# Design review: a nanobody against an Actinomycetota ester cyclase

The starting design is a nanobody (VHH) set against an ester cyclase from Actinomycetota. Structures and binding changes alike come from a prediction model, not from measurement.

Target: MSLENNKALIRRLFEEVLPAGDPAAVPELVAPDFVDHNPLPGQIAGVDGIGYVVSTLHTAYPDLRFTVDDLVAEADRVVIRWTMRGTNTGPMFGQPPTGQSVEQTAIVIFGIAGGKIAERWASFSPRAG

Starting design: EVQLVESGGGLVQPGGSLRLSCAASGSISSFGRMAWYRQAPGKGRELVAGILFGFLTQYADSVKGRFTISRDNAKNTLYLQMNSLRPEDTAVYYCAFFGYDPSTGSDIAYWGQGTLVTVSS

Predicted structure:
């Protein structure tokens, strides 16, 4: 197990895979038995759910990008603090784009197993409420 | 099949606060967007605030810093905390859900019936 390899996996997810918006790339980084400990209500389990989110976000925000603000690894854990930015210039669930920009920050803990992301815990930064 | 029911509207003085609630009755995919819209008399319906996938929030410029959209852990209730209310915030407020139904291959939209907010000096 290499802490640098684990950090590189998470950095690639946020800097390359998510901005590219290709759900077919997700299984390269994420284990098929992936567990989200902070799931959205009714979230599609596993890799398929991540792929759906990736595709939807990229469609609505074609310029979607992440800044890796902090990246810390210990044992089989990686902790990332990121800032996501984009402008809603694409459609979202059949609704026209709003033209509004977004900026969202979060702290996420990932568990790594077999060289892939196996689990996560997420906390989004307070956004007034 | 799905109904969105808003509550919490009322009469309030300028500078006051209200908290709107939107309860969903029925099955809603969490992989969607929930939002508050408002419509003042004689005007079009406008976005107030939205939350995509339970985390990505948007706000109209006119309400930034005063309104907060949130969703509670029970998962089918949307909130709008409205602070520092102004007369121009007077409108009927609507809860909405937008999503995708994979069984029909179609976008879906559900709207509530609205709750009136009056900000009056």
């Amino acid at each position: 197990m290499s802490l640098e390899n684990n950090k590189a996996l998470i950095r690639r997810l946020f800097e390359e895979v998510l901005p590219a918006g290709d759900p077919a790339a997700v299984p390269e980084l994420v284990a098929p038995d992936f567990v989200d400990h902070n799931p959205l209500p009714g979230q599609i389990a596993g890799v398929d759910g991540i792929g759906y989110v990736v595709s939807t976000l990229h469609t609505a925000y074609p310029d979607l990008r992440f800044t890796v603000d902090d990246l810390v690894a210990e044992a089989d854990r990686v902790v990332i603090r990121w800032t996501m930015r984009g402008t809603n210039t694409g459609p979202m669930f059949g609704q026209p784009p709003t033209g509004q920009s977004v900026e969202q920050t979060a702290i996420v803990i990932f568990g790594i197993a077999g060289g892939k992301i196996a689990e996560r815990w997420a906390s989004f930064s307070p956004r007034a409420g | 099949e799905v109904q969105l029911v808003e509550s919490g509207g009322g009469l309030v003085q300028p500078g006051g606060s209200l908290r709107l609630s939107c309860a969903a009755s029925g099955s809603i995919s969490s992989f969607g967007r929930m939002a508050w819209y408002r419509q003042a008399p004689g005007k079009g319906r406008e976005l107030v605030a939205g939350i995509l996938f339970g985390f990505l929030t948007q706000y109209a410029d006119s309400v930034k810093g005063r309104f907060t959209i949130s969703r509670d852990n029970a998962k089918n209730t949307l909130y709008l905390q409205m602070n520092s209310l102004r007369p121009e915030d007077t409108a009927v407020y609507y809860c909405a859900f937008f999503g995708y139904d994979p069984s029909t291959g179609s976008d879906i939209a559900y709207w509530g019936q609205g709750t009136l907010v009056t900000v009056s000096s």

Numbering is sequential along each chain, not an antibody scheme. The binder's Phe31 (CDR1) and Phe53 (CDR2) rest against the target helix bearing Tyr52 and Val53. Its Phe55 and Leu56 (CDR2) meet the strand bearing target Gln104, while residues from all three CDRs surround the target's loop residue Phe93. Each trial is compared with the reference, the best design so far.

## 1. F53V/F98L

Binder Phe53 touches target Leu40, Tyr52, Val53, Thr56, Leu57 and Phe93; Phe98, in CDR3, touches target Gln95. Bottom line on F53V/F98L: far poorer predicted binding. No reliable pose emerges. Shrinking the well-surrounded Phe53 is a plausible cause, but the replacements are not separated here.

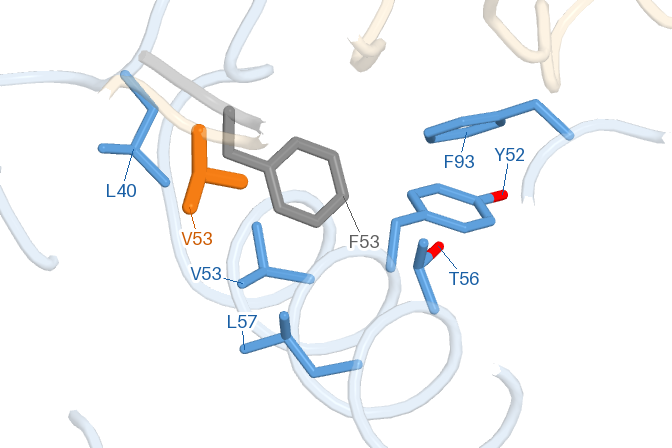
F53V near target Tyr52, Val53 and Leu57, with the old side chain gray, the new one orange and target residues blue. The close-ups each come from a single predicted structure, whose polar contacts are dashed; some don't hold up in repeat predictions, and the text doesn't count them.

## 2. F55M

Binder Phe55 lies against target Gln104 and Phe124. When F55M is modeled, the complex is destabilized. Methionine keeps only Phe124, and the binder's Phe31 and Phe53 also lose contacts. A flexible chain probably braces this site less well than a ring.

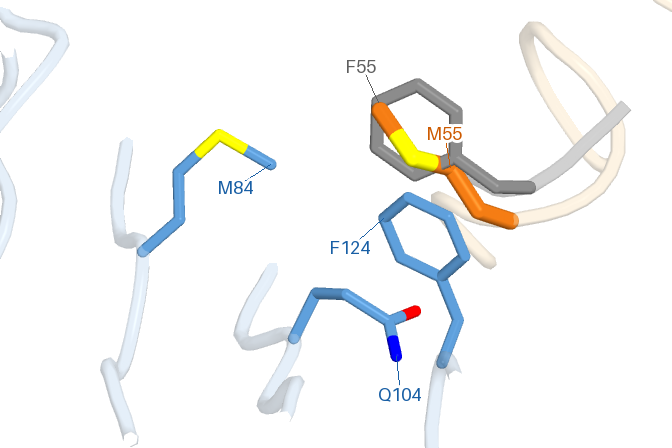
F55M beside target Met84, Gln104 and Phe124.

## 3. F53Q

This time binder Phe53, set against the target helix, changes alone. The thing to know about F53Q is that it greatly weakens the predicted interaction. The model cannot place the binder with confidence, suggesting that a polar amide is a poor substitute in this largely hydrophobic patch.

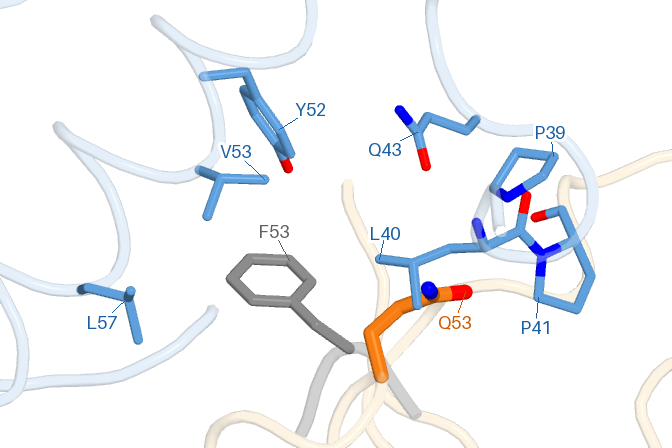
F53Q laid onto the earlier design's pose, near target Leu40, Tyr52 and Val53.

## 4. F55Y

Binder Phe55, next to target Gln104 and Phe124, gains a hydroxyl. Predicted binding with F55Y worsens. Tyrosine retains only Phe124, and binder Phe31 and Phe53 again shed contacts. Aromaticity alone is not enough; the hydroxyl may be awkward to accommodate.

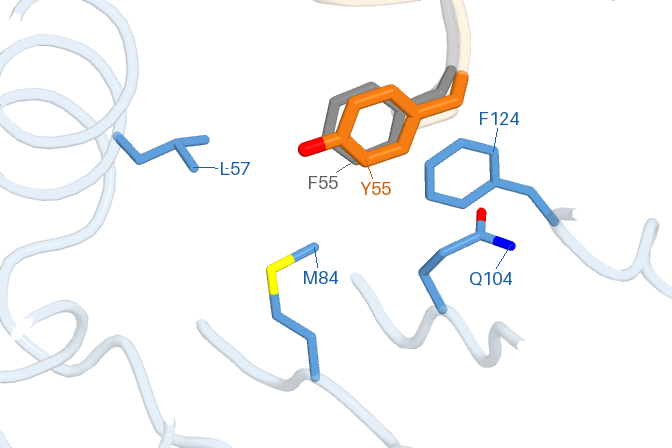
F55Y beside target Leu57, Gln104 and Phe124.

## 5. G54S

Binder Gly54, in CDR2, has no consistent target contact. Under G54S, interaction with the target is predicted to be disfavored. Serine reaches target Pro41, but binder Phe31 loses target Leu40 and Ile44. The loop may need glycine's backbone freedom.

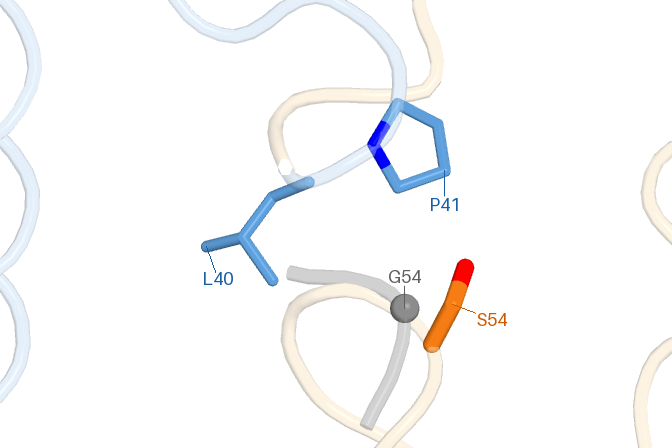
G54S near target Leu40 and Pro41.

## 6. D107E

Binder Asp107, in CDR3, touches target Phe93 and Gly94 and hydrogen-bonds to the latter's backbone. For D107E, predicted affinity relative to the reference stays level. Glutamate preserves the Phe93 contact and the bond, so either acid seems to serve. The reference keeps aspartate.

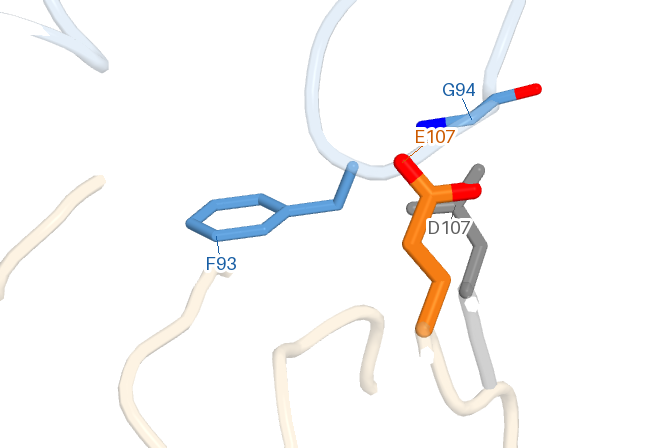
D107E beside target Phe93 and Gly94.

## 7. F55W

Tryptophan replaces binder Phe55, the neighbor of target Gln104 and Phe124. Bottom line on F55W: improved predicted binding. The indole keeps both contacts and adds target Trp82 and Met84. Its broad face likely covers hydrophobic surface that methionine, phenylalanine and tyrosine leave open. This becomes the reference.

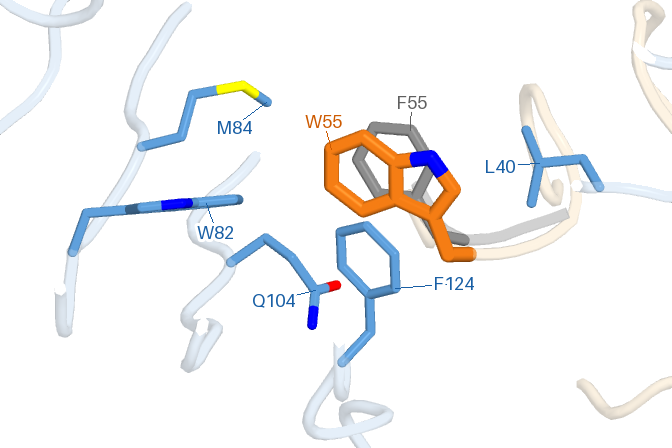
F55W among target Trp82, Met84, Gln104 and Phe124.

## 8. G32V

Binder Gly32, in CDR1, only grazes target Phe93. When G32V is modeled, the complex is about as stable as before. Valine contacts target Gly42, Tyr52 and Phe93, but binder Ser30 loses its backbone hydrogen bond to target Pro41. Gains and losses appear to cancel, and glycine stays.

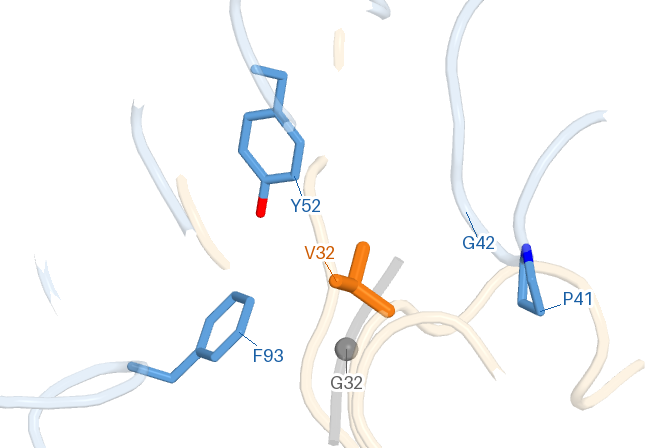
G32V near target Gly42, Tyr52 and Phe93.

## 9. L52Y/W55L

In CDR2, binder Leu52 touches target Met92 and Phe93, and Trp55 covers target Trp82, Met84, Gln104 and Phe124. The thing to know about L52Y/W55L is that it sharply weakens the predicted interaction. No dependable pose results. Crowding at binder position 52, lost coverage at 55, or both could be responsible.

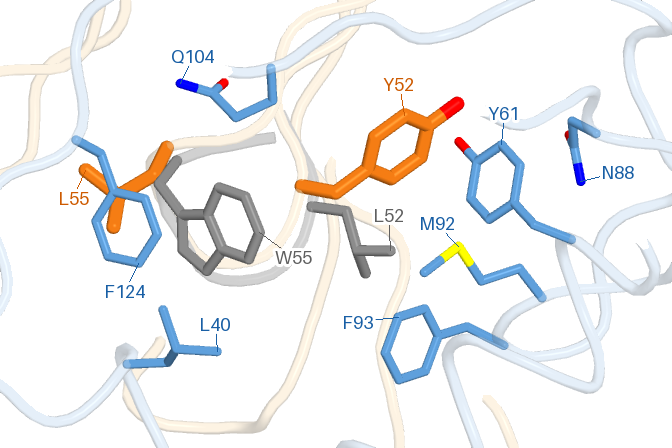
L52Y/W55L near target Met92, Phe93, Gln104 and Phe124.

## 10. F98L/D107E

Binder Phe98 now touches target Phe93 and Gln95, while Asp107 engages target Phe93 and Gly94. Predicted binding with F98L/D107E improves, and both replacements enter the reference. Leucine keeps the old contacts; glutamate trades Gly94 for a hydrogen bond to target Tyr52. Binder Trp55 also gains target Leu57. D107E alone was neutral on an earlier reference, so the pair may act together, and neither can be credited separately.

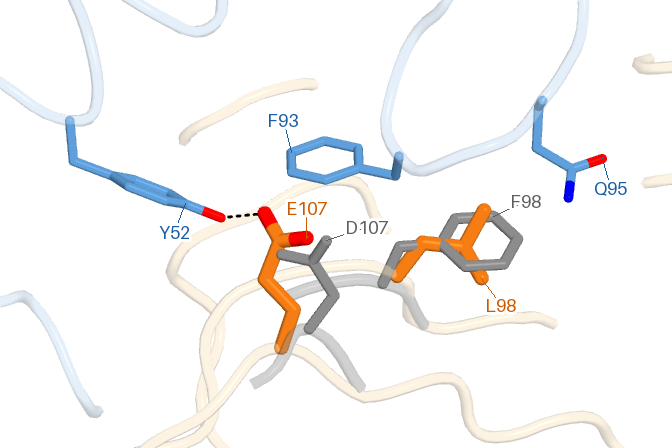
F98L/D107E near target Tyr52, Phe93 and Gln95, with the old binder laid onto the new pose.

## 11. F31I

Binder Phe31 spans target Gly42, Gln43, Ile44, Gly49, Tyr52 and Val53. Under F31I, interaction is predicted to be strongly disfavored. Isoleucine holds only Gly42 and Gln43, and binder Ser30 loses its bond to target Pro41. The shorter, branched chain apparently cannot bridge loop and helix as the ring does.

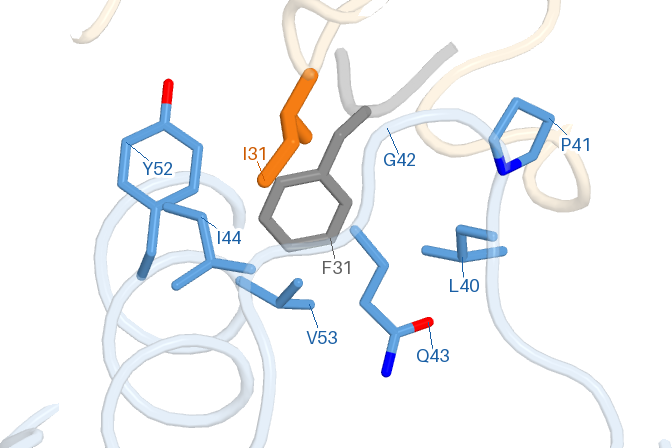
F31I near target Gly42, Gln43, Ile44 and Tyr52.

## 12. L98W

Binder Leu98 sits against target Phe93 and Gln95. For L98W, predicted affinity falls. Tryptophan has the same partners, so local contacts do not explain the drop. Its bulk may shift the binder, since CDR1 contacts rearrange and the Ser30 bond to target Pro41 disappears.

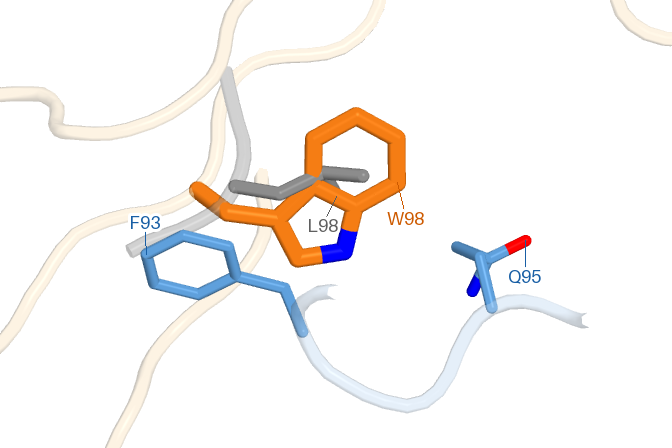
L98W beside target Phe93 and Gln95.

## 13. R33L

Binder Arg33, in CDR1, lies against target Met92 and Phe93. Bottom line on R33L: improved predicted binding. Leucine keeps both partners, and binder Gln58 and Asp61 gain contacts along target Thr98 to Val102. An uncharged side chain probably suits the two hydrophobic neighbors better, avoiding the cost of shielding a charge from water. Leu33 joins the reference.

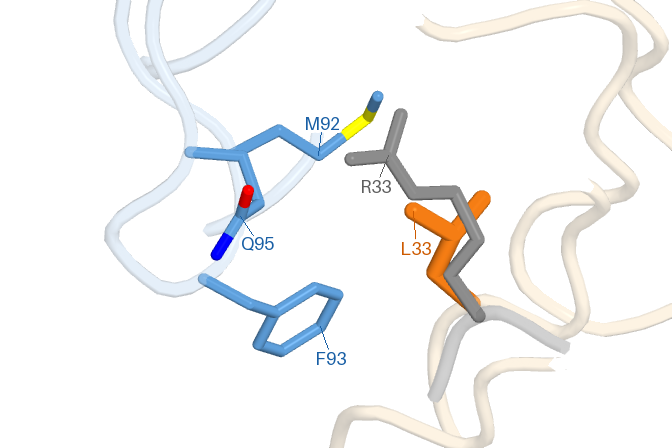
R33L beside target Met92, Phe93 and Gln95.

## 14. F53P

Binder Phe53 now rests on target Tyr52, Val53 and Thr56. When F53P is modeled, the complex is severely destabilized, leaving no credible pose. Proline restricts the backbone, but the likelier common thread with valine and glutamine is the missing ring.

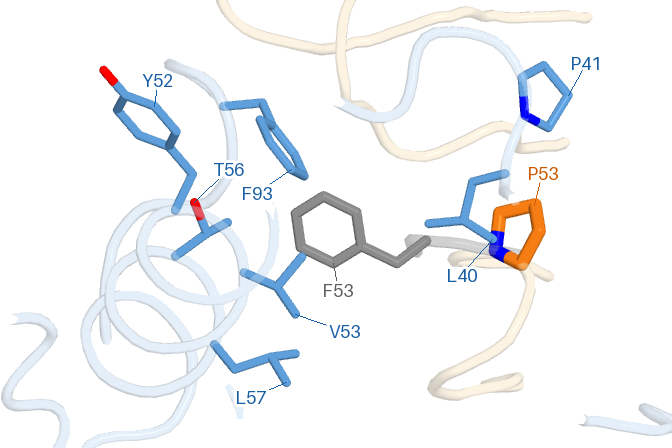
F53P near target Tyr52, Val53 and Thr56.

## 15. L98M

Methionine replaces binder Leu98, which touches target Phe93 and Gln95. The thing to know about L98M is that it leaves the predicted interaction essentially alone. Both contacts persist, consistent with a site that accepts medium-sized nonpolar chains. Leucine stays.

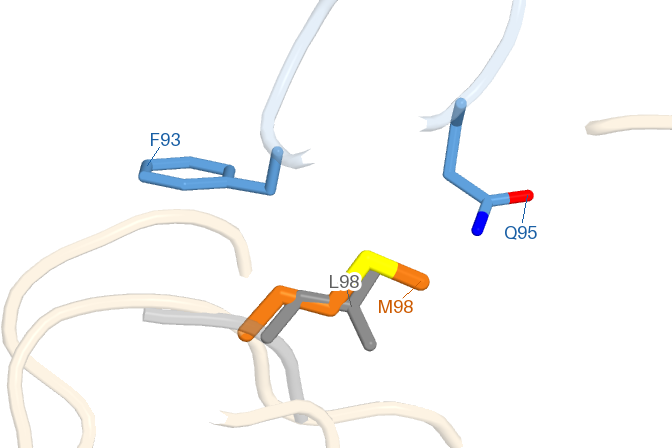
L98M beside target Phe93 and Gln95.

## 16. Y59T/Y100D

Binder Tyr59 (CDR2) hydrogen-bonds to the backbone of target Arg127 and touches Ala128 and Gly129; binder Tyr100 (CDR3) touches target Ile44 and Tyr52. Predicted binding with Y59T/Y100D holds. Threonine keeps only Gly129. Aspartate touches target Phe93 and hydrogen-bonds to Tyr52, which loses its bond to binder Glu107. These changes may offset each other, and neither replacement is kept.

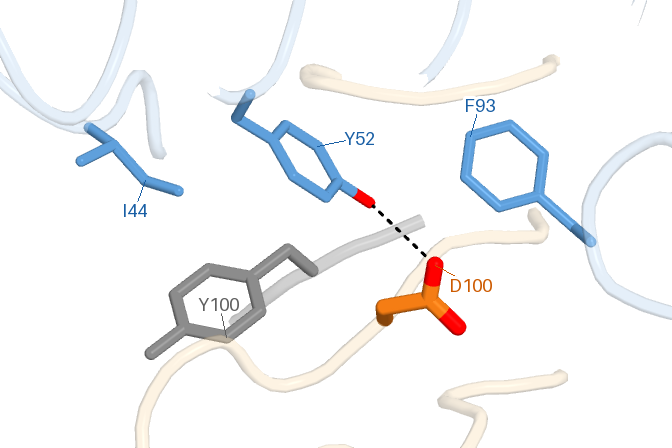
Y100D near target Ile44, Tyr52 and Phe93.

## 17. F31L

Binder Phe31 contacts target Gln43, Ile44, Gly49, Tyr52 and Val53. Under F31L, interaction is predicted to be disfavored. Leucine retains Ile44 and Tyr52, adding a hydrogen bond from its backbone to the latter, but loses the rest. Like isoleucine, it seems unable to match the ring's coverage.

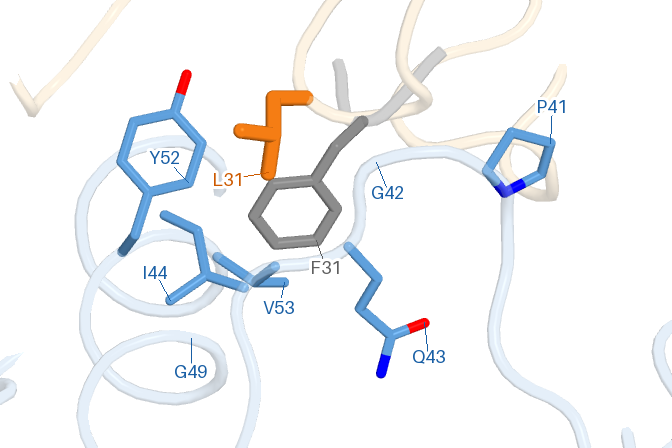
F31L near target Ile44, Gly49, Tyr52 and Val53.

## 18. T57I

Binder Thr57, in CDR2, hydrogen-bonds to target Gln104. For T57I, predicted affinity stays level. Isoleucine loses the bond and merely brushes target Val102 and Gln104, suggesting that the bond contributes little. The reference is unchanged.

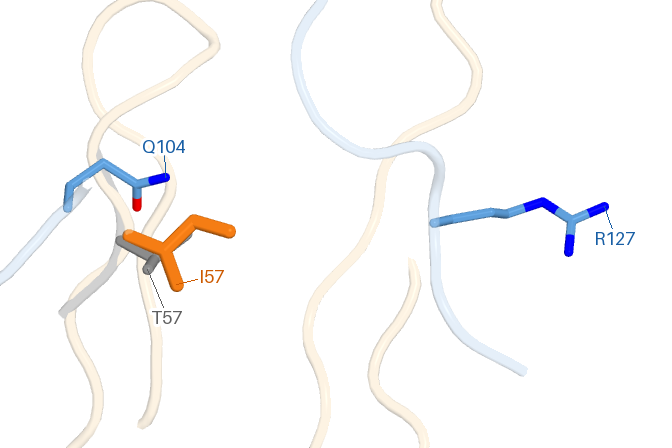
T57I near target Gln104 and Arg127.

## What the target wants

The best design comes from trial 13 and carries R33L/F55W/F98L/D107E. It has a confidently modeled interface and is predicted to bind far better than the start.

Final design: EVQLVESGGGLVQPGGSLRLSCAASGSISSFGLMAWYRQAPGKGRELVAGILFGWLTQYADSVKGRFTISRDNAKNTLYLQMNSLRPEDTAVYYCAFLGYDPSTGSEIAYWGQGTLVTVSS

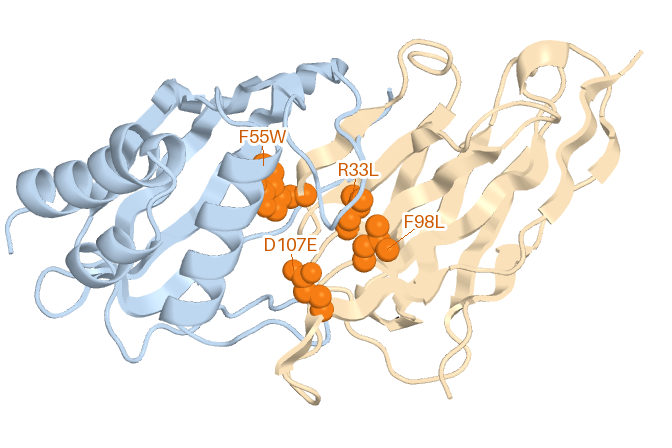
The final complex, target pale blue and binder pale orange, with side chains that differ from the start as orange spheres.

The predictions favor three aromatic anchors on the binder: Phe31 between the target's Ile44 loop and Tyr52 helix, Phe53 against that helix, and Trp55 over target Leu57, Trp82, Gln104 and Phe124. Around the target's Met92 to Gln95 loop they favor medium-sized nonpolar chains: leucine at binder position 33, and leucine or methionine at 98. Leu98 arrived together with Glu107, which hydrogen-bonds to target Tyr52. Binder positions 32 and 57 look tolerant, as do 59 and 100 when changed together.

The predictions argue against removing the rings at binder positions 31 and 53, using methionine or tyrosine at 55, putting serine at 54, or placing tryptophan at 98. A new contact is not sufficient grounds for a replacement, since it can come at the expense of contacts elsewhere.